# Reshaping a nanobody against dihydroneopterin aldolase

The target was dihydroneopterin aldolase from Alphaproteobacteria: MTTRDRIFVRDFVLPAEIGIYGHEFGRTQKVRFNVTVELAGSTRGARDLTTVMSYDIVTDAIRAILARGHIQFVEMLAEEIADAVLADERAACVHVRVEKLEIIDGGVGVEIVRERRAPGG

The starting nanobody, numbered sequentially along its chain, was: QVQLQESGGGLVQAGGSLRLSCAASGSIGDIIFMGWYRQAPGKQREFVAISLPKSTAYAGSVKGRFTISRDNAKNTVYLQMNSLEPEDTAVYYCNVMDLDGRYWGQGTQVTVSA

Folding the sequences together gives this model.
């Protein structure tokens, strides 16, 4: 079995409006994103950015999701990121970790793995 | 603090065009996104368009008719609204997020008459 090439975004921190408790509304808190995308094709010999998926697609997808409004759960945020990444046919599998950084001295959150033709299909 | 100044709203007949602009001033950090949202009377505020570092995104109802653009040197975002319909009538709000938080303008009224 051949392992897939990967692109990634590591330790990407953004302010996010997230959470279900009253004190979390109307403000942002720091959230750390780690996203790894297993590619359907090889990066070997690629000379055209449209052939290899850009990590800019991942970082912009995260920004767009945060821009839409307040997000209730880290699990929902992770699922939306995975769905957005997998909408690109060059992505075969995505690993998403979302961590709230202001709950403890460290991170708490969720980590998911989703493959193309993932659950529900 | 970041201050946002919208302009360009007004009254226009269906099929017409308007261009909104929003200038951000004050203590602005690195900008994560700039965008436009709208709120019609009795409805919740909804996303319209957003300028991201490498892309743009639009609500389905405005795609193909509205175009967002950005002048990074002036910290200004624009919304070109073509083929306006009465359903586009709303208060349009500019929104900016930087590393410190999210900021909203006071809104500019857009009214599209049949």
């Amino acid at each position: 079995m051949t392992t897939r090439d990967r692109i990634f975004v590591r330790d990407f921190v953004l302010p996010a409006e997230i959470g279900i408790y009253g004190h979390e509304f109307g403000r942002t808190q720091k959230v750390r994103f780690n996203v790894t995308v297993e590619l359907a094709g090889s990066t070997r010999g690629a000379r055209d950015l449209t052939t290899v998926m850009s990590y800019d697609i991942v970082t912009d997808a995260i920004r767009a999701i945060l821009a839409r409004g307040h997000i209730q759960f880290v699990e929902m945020l992770a699922e939306e990121i995975a769905d957005a990444v997998l909408a690109d046919e060059r992505a075969a599998c995505v690993h998403v970790r979302v961590e709230k950084l202001e709950i403890i001295d460290g991170g708490v959150g969720v980590e998911i793995v989703r493959e193309r033709r993932a659950p529900g299909g | 603090q970041v201050q946002l100044q919208e302009s360009g709203g007004g009254l226009v007949q269906a099929g017409g065009s308007l261009r909104l602009s929003c200038a951000a001033s004050g203590s602005i950090g690195d900008i994560i996104f700039m965008g436009w949202y709208r709120q019609a009377p009795g409805k919740q505020r909804e996303f319209v368009a957003i300028s991201l570092p490498k892309s743009t995104a639009y609500a389905g109802s405005v795609k193909g008719r509205f175009t967002i653009s950005r002048d990074n040197a002036k910290n200004t975002v624009y919304l070109q609204m073509n083929s306006l319909e009465p359903e586009d009538t709303a208060v349009y709000y500019c929104n900016v997020m930087d590393l410190d938080g999210r900021y909203w303008g006071q809104g500019t009224q857009v009214t599209v008459s049949a």

All structures and binding outcomes here were predicted by computation, with no measurements behind them.

## The CDR loops and the target helix

Round 1 tried K54R+L99I+D100E+R102K. The binder's Lys54 lay against target Asp56, its backbone hydrogen-bonded to Asp60, while Leu99 and Asp100 grazed target Pro15 and Thr28, respectively. Arg102 formed a salt bridge with target Glu17 and hydrogen-bonded to the backbone of Leu66 and Ala67. The modelled interaction got much weaker. No reliable pose emerged, so the loss could not be traced to any one of these conservative changes.

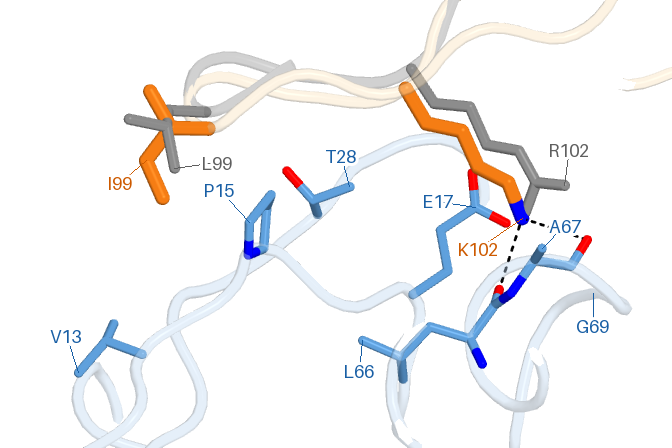
R102K and L99I near target Pro15, Glu17 and Ala67, with old side chains in gray, new ones in orange and target residues in blue. Each close-up shows one of several predicted models, with close polar atoms joined by dashes; the description keeps to bonds found in a majority of the models.

Round 2 made F33Y+S55W in the starting design, where Phe33 rested on target Ala67 and Ser55 hydrogen-bonded to target Asp60 through both side chain and backbone. The pair was predicted to weaken binding greatly, and the binder could not be placed with confidence. Tryptophan may have been a poor substitute for a small hydroxyl beside a carboxylate.

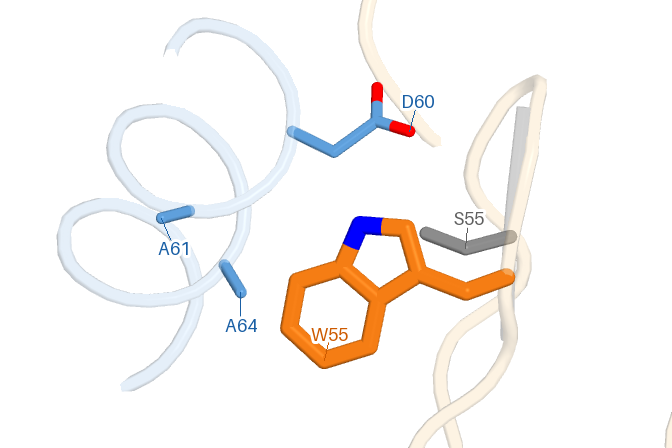
S55W beside target Asp60, Ala61 and Ala64.

In round 3, S55K+L99P+D100E+R102F replaced the same serine, the lightly engaged Leu99 and Asp100, and the arginine paired with target Glu17. This was expected to be a far weaker binder than the start. Its pose was uncertain, leaving lost hydrogen bonds or a proline-constrained CDR3 as guesses at the cause.

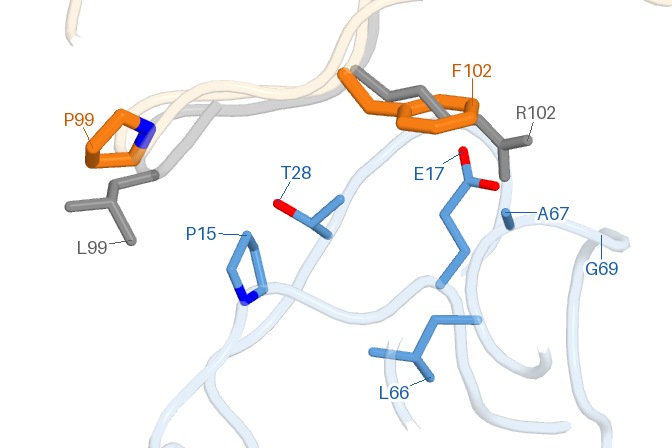
R102F and L99P laid onto the earlier pose, near target Pro15, Glu17 and Ala67.

Round 4 combined I50V+L99I. Ile50 sat against target Ala67, and Leu99 just reached target Pro15. The modelled interaction got stronger, and this variant became the current lead. Val50 kept its contact, and the backbone of Ile99 hydrogen-bonded to target Lys30. The binder's Phe33 and Phe47 also gained contact with target Leu66 and Arg68, respectively, suggesting a closer fit along the helix, though neither change was tested alone.

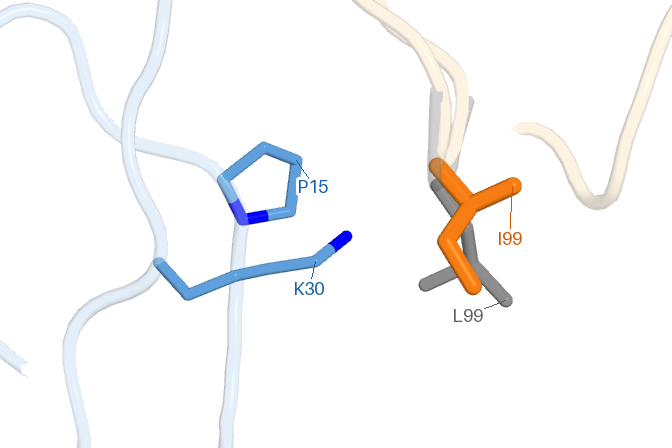
L99I with target Pro15 and Lys30.

## CDR2 beside Asp56 and Asp60

Round 5 introduced P53K+K54Y+A57F+I99E. Pro53 leaned on target Arg63, Lys54 met target Asp56 and Asp60, Ala57 skimmed target Ala64, and Ile99 held the bond to target Lys30. The set was predicted to weaken binding relative to the current lead. Tyr54 hydrogen-bonded to Asp56 and Phe57 covered Ala64, but Lys53 brought a positive charge close to Arg63 and Glu99 lost the Lys30 bond. Those costs may have outweighed the gains.

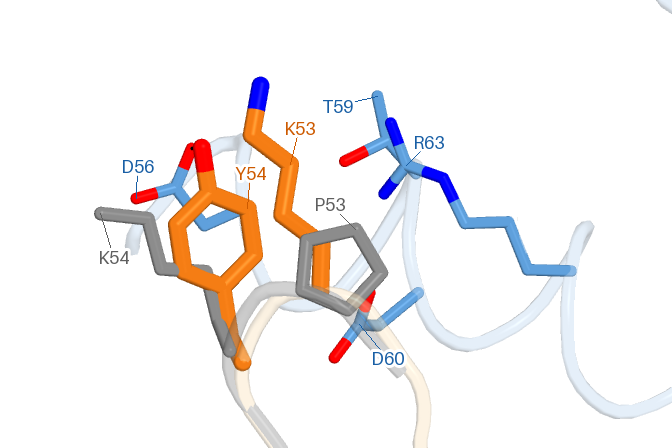
K54Y and P53K near target Asp56, Asp60 and Arg63.

Round 6 tested S55R+G101L, replacing the serine bonded to target Asp60 and a glycine at the edge of target Thr28. Predicted binding became far weaker, with no dependable pose. Although arginine complements aspartate in charge, it may have been too long here, or CDR3 may have needed glycine's flexibility.

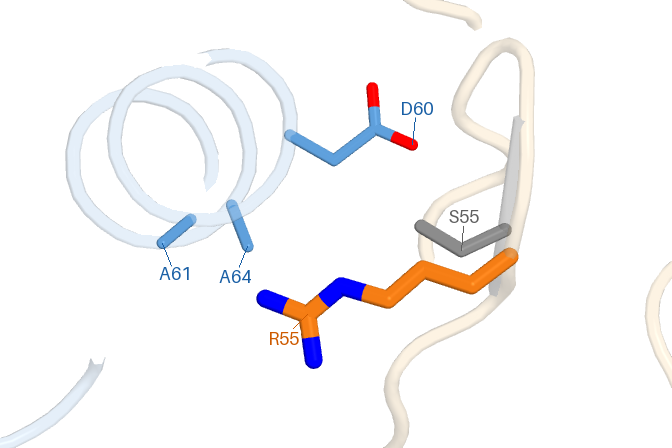
S55R beside target Asp60, Ala61 and Ala64.

## Around Arg63 and the neighboring strand

In round 7, L52A+R102L altered the leucine lying across target Asp60, Arg63 and Ala64, and the arginine linking target Glu17 to the end of the helix. The variant was expected to be a much weaker binder. It had no trustworthy pose, so the loss of leucine's bulk could not be separated from the loss of arginine's polar bonds.

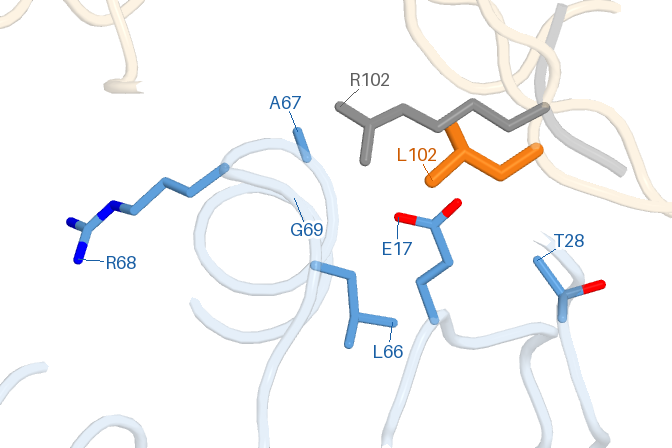
R102L near target Glu17, Leu66 and Ala67.

Round 8 applied I32Y+P53E+D98H+R102K. Ile32 nestled among target Leu14, Pro15 and Arg63. Pro53 also touched Arg63, Asp98 brushed Pro15, and Arg102 held target Glu17 and the helix backbone. The modelled interaction got far weaker. Lys102 preserved the salt bridge but not the backbone bonds, Tyr32 lost Arg63, Glu53 hardly reached it, and the binder's Phe33 left target Leu66. A looser hold on the helix was a plausible cause, despite a new salt bridge from Lys54 to target Asp56.

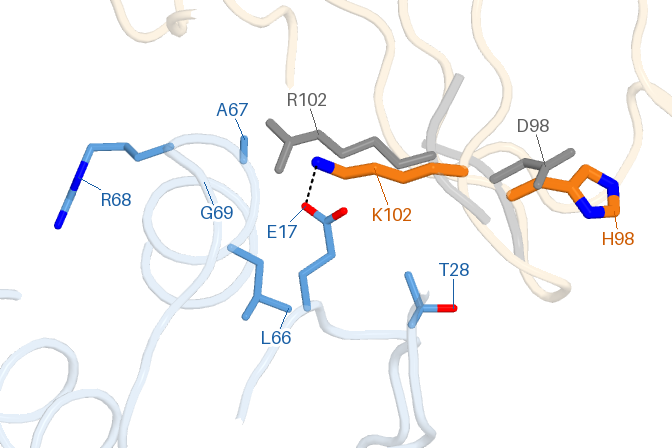
R102K and D98H near target Glu17, Thr28 and Ala67.

Round 9 brought I32V+K54F+A57E+M97L. Ile32 lay between strand and helix, Lys54 against target Asp56, Ala57 just beside target Ala64, and Met97 on target Pro15. These changes were predicted to strengthen binding, and all entered the current lead. Glu57 formed a salt bridge with target Arg68, while Phe54 spread over target Asp56 and Asp60 and kept the backbone bond. Val32 retained target Leu14 and Arg63, and Leu97 retained Pro15. The charge pair and broader ring contact probably helped, though neither was isolated.

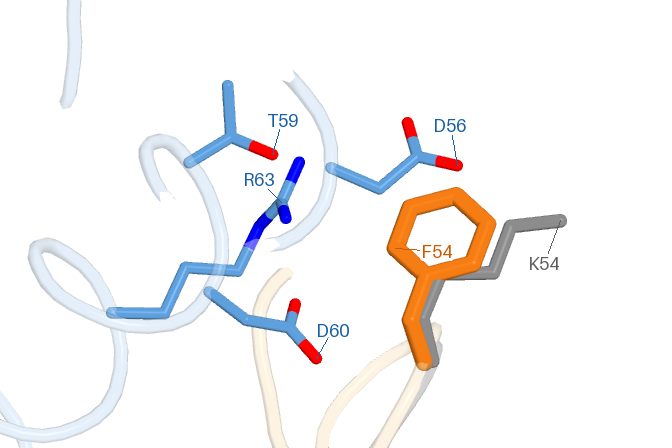
K54F with target Asp56, Thr59, Asp60 and Arg63.

Round 10 examined V32W+I99L. Val32 touched target Leu14 and Arg63, whereas Ile99 by then only grazed target Pro15. The expected result was a much weaker binder. Trp32 exchanged Leu14 for target Leu66, while the binder's Phe33 lost Leu66 and Val50 lost target Ala67. The large ring seemed to displace its neighbors from the helix.

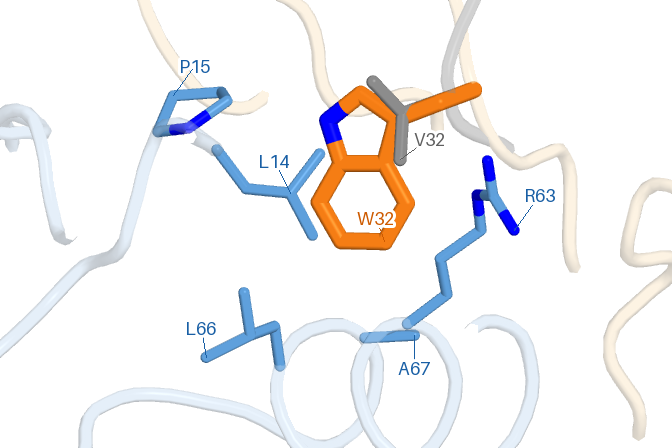
V32W among target Leu14, Arg63 and Leu66.

Round 11 paired D98Q+R102L. Asp98 had little contact with target Pro15, and Arg102 still bonded to target Glu17 and the backbone of Leu66 and Ala67. The modelled interaction got stronger, making this the current lead. Gln98 remained peripheral, and Leu102 simply rested against Glu17, so the contacts did not explain the gain. In hindsight, L52A became the likelier problem in round 7, although the surrounding sequence differed.

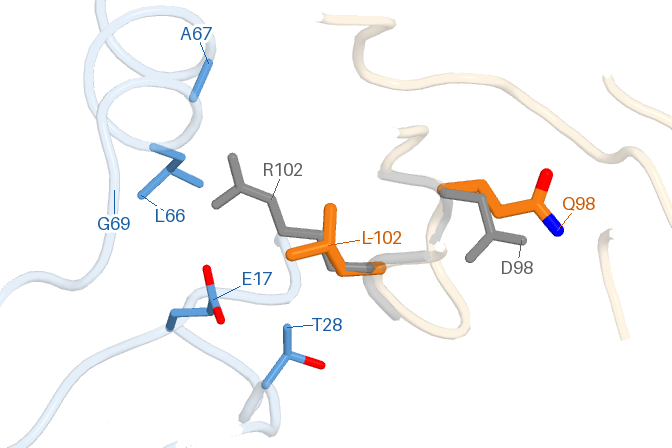
R102L and D98Q near target Glu17, Thr28 and Leu66.

In round 12, V32R+I99V replaced the valine against target Leu14 and Arg63 and an isoleucine loosely touching target Val13, Leu14, Pro15 and Lys30. Binding was predicted to weaken sharply. No convincing pose was found, but a long, positive side chain beside Arg63 could have caused both crowding and repulsion.

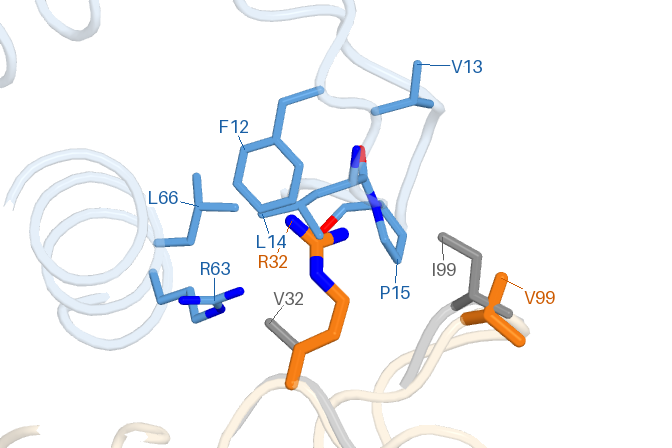
V32R and I99V laid onto the earlier pose, near target Leu14, Pro15 and Arg63.

## The acidic patch and the Pro15 edge

Round 13 tried P53K+F54Y+L97M+Q98D. Pro53 contacted target Arg63, Phe54 covered target Asp56 and Asp60, and Leu97 sat on target Pro15, which Gln98 scarcely reached. Predicted binding stayed about the same, and the current lead was kept. Lys53 added a backbone bond to Asp60 while placing like charge near Arg63, effects that may have cancelled. The other replacements reproduced the earlier contacts.

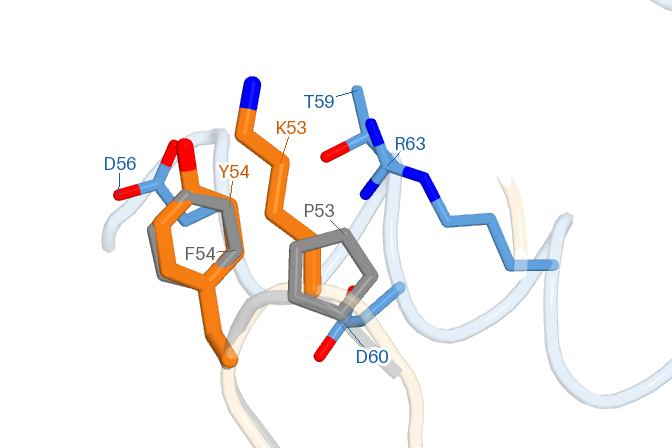
F54Y and P53K beside target Asp56, Asp60 and Arg63.

Round 14 made L97V+L102F, at the leucines resting on target Pro15 and Glu17, respectively. The modelled interaction got weaker. Phe102 reached target Pro15, Glu17 and Thr28, but Val97 nearly lost Pro15. The wider aromatic contact apparently could not make up for the shorter reach at position 97, or was itself a poor fit.

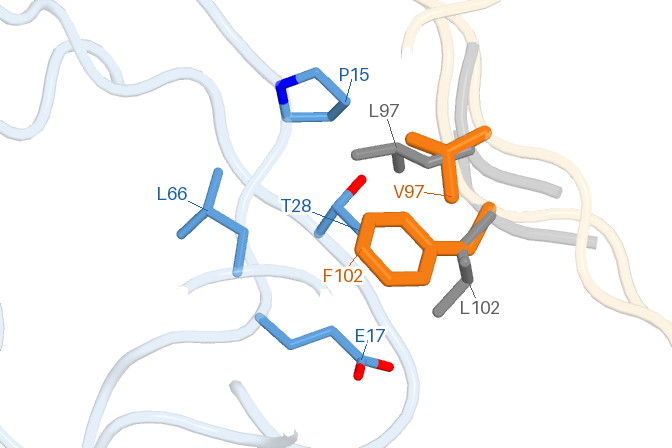
L102F and L97V with target Pro15, Glu17 and Thr28.

Round 15 tested V32Q+F54R, replacing the valine on target Leu14 and Arg63 and the ring over target Asp56 and Asp60. The variant was expected to bind about as well as the current lead and was not adopted. Gln32 hydrogen-bonded to Arg63 and Arg54 formed a salt bridge with Asp56, but the binder's Ser55 lost its bonds to Asp60, perhaps offsetting the gains.

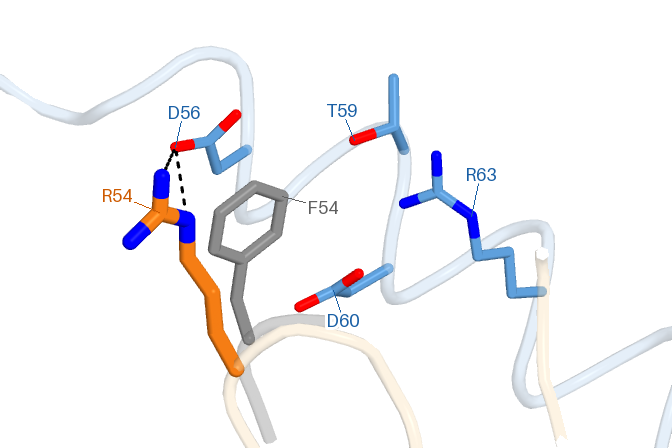
F54R near target Asp56, Asp60 and Arg63.

## The helix face from Asp60 to Arg68

In round 16, V50M+S55I changed the valine on target Ala67 and the serine bonded to target Asp60. The pair was predicted to weaken binding. Both new side chains reached target Ala64, but Ile55 made no hydrogen bonds to Asp60. The binder's Val32, Phe33 and Pro53 lost target Leu14, Leu66 and Arg63, respectively, suggesting that added bulk disturbed the fit despite some new contacts.

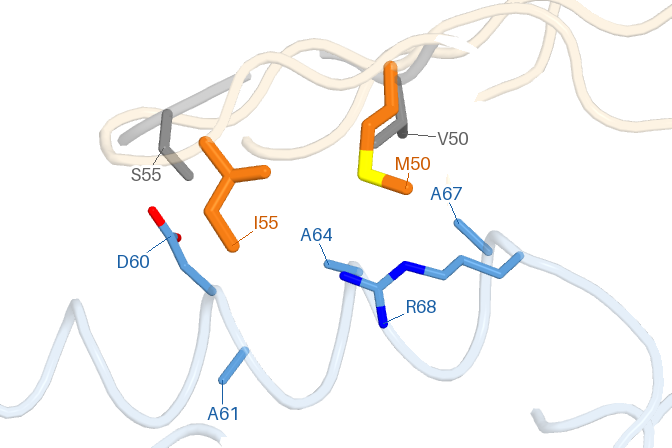
S55I and V50M along target Asp60, Ala64 and Ala67.

Round 17 introduced L52I+F54L. Leu52 spanned target Asp60, Arg63 and Ala64, and Phe54 covered target Asp56 and Asp60. A weaker binder was predicted. Both replacements kept those partners, yet the binder's Ser55 lost its bonds to Asp60. Altered side-chain shape may have nudged CDR2 out of hydrogen-bonding position.

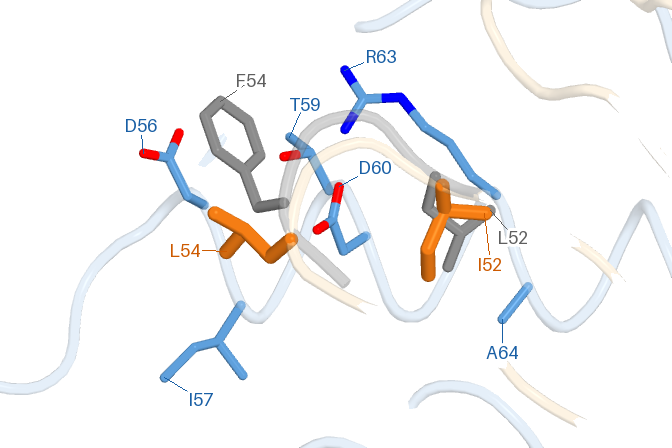
L52I and F54L with target Asp56, Asp60, Arg63 and Ala64.

Round 18 combined V32P+F33W+V50G+I99L. Val32 touched target Leu14 and Arg63, Phe33 met target Leu66 and Ala67, Val50 shared Ala67, and Ile99 skimmed the target strand. The modelled interaction got weaker. The binder shifted, with Pro32 losing Leu14, Trp33 trading Leu66 for target Ala64, and Gly50 making no lasting contact. New framework contacts formed at the end of the helix, but Glu57 lost its salt bridge to target Arg68. Redistributing bulk probably changed how the binder sat.

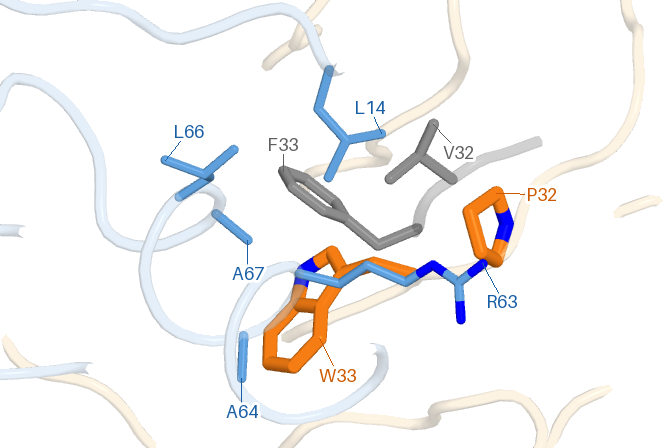
F33W and V32P near target Leu14, Arg63, Ala64 and Ala67.

## The whole interface

The best design came from round 11 and carried I32V+I50V+K54F+A57E+M97L+D98Q+L99I+R102L. It was expected to be a far stronger binder than the start, and its interface was modelled with confidence.

Its sequence was: QVQLQESGGGLVQAGGSLRLSCAASGSIGDIVFMGWYRQAPGKQREFVAVSLPFSTEYAGSVKGRFTISRDNAKNTVYLQMNSLEPEDTAVYYCNVLQIDGLYWGQGTQVTVSA

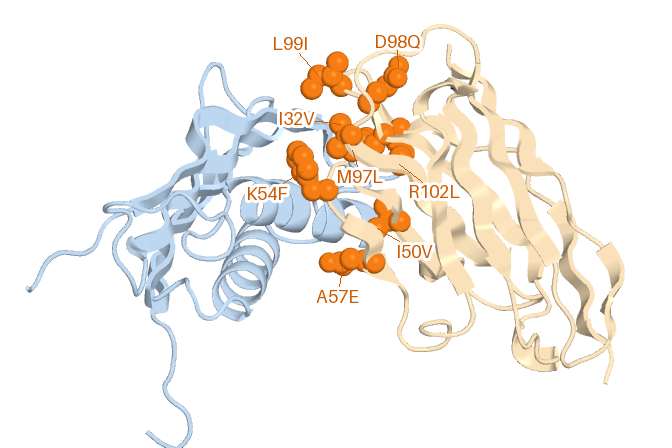
The final complex, with the target in pale blue, the binder in pale orange and side chains that differ from the start as orange spheres.

The predictions favored a close, largely nonpolar fit along the target helix. The binder's compact Val32 lay against target Leu14 and Arg63, Phe33 and Val50 flanked target Ala67, and Leu52 and Pro53 covered the area around Arg63. Position 54 suited an aromatic ring over target Asp56 and Asp60, although arginine was tolerated in one combination. In CDR3, leucine or methionine at 97 reached target Pro15, and leucine at 102 served without a salt bridge to target Glu17.

The favored polar links ran from the small Ser55 to target Asp60, from Tyr37 to the backbone of target Ala67, and from the acidic Glu57 to target Arg68, which the binder's Phe47 also touched. The predictions disfavored designs with aromatics or arginine at 32, larger residues at 55, replacements for Leu52, or a shortened side chain at 97. Because changes always came in groups, each of these preferences remained an inference.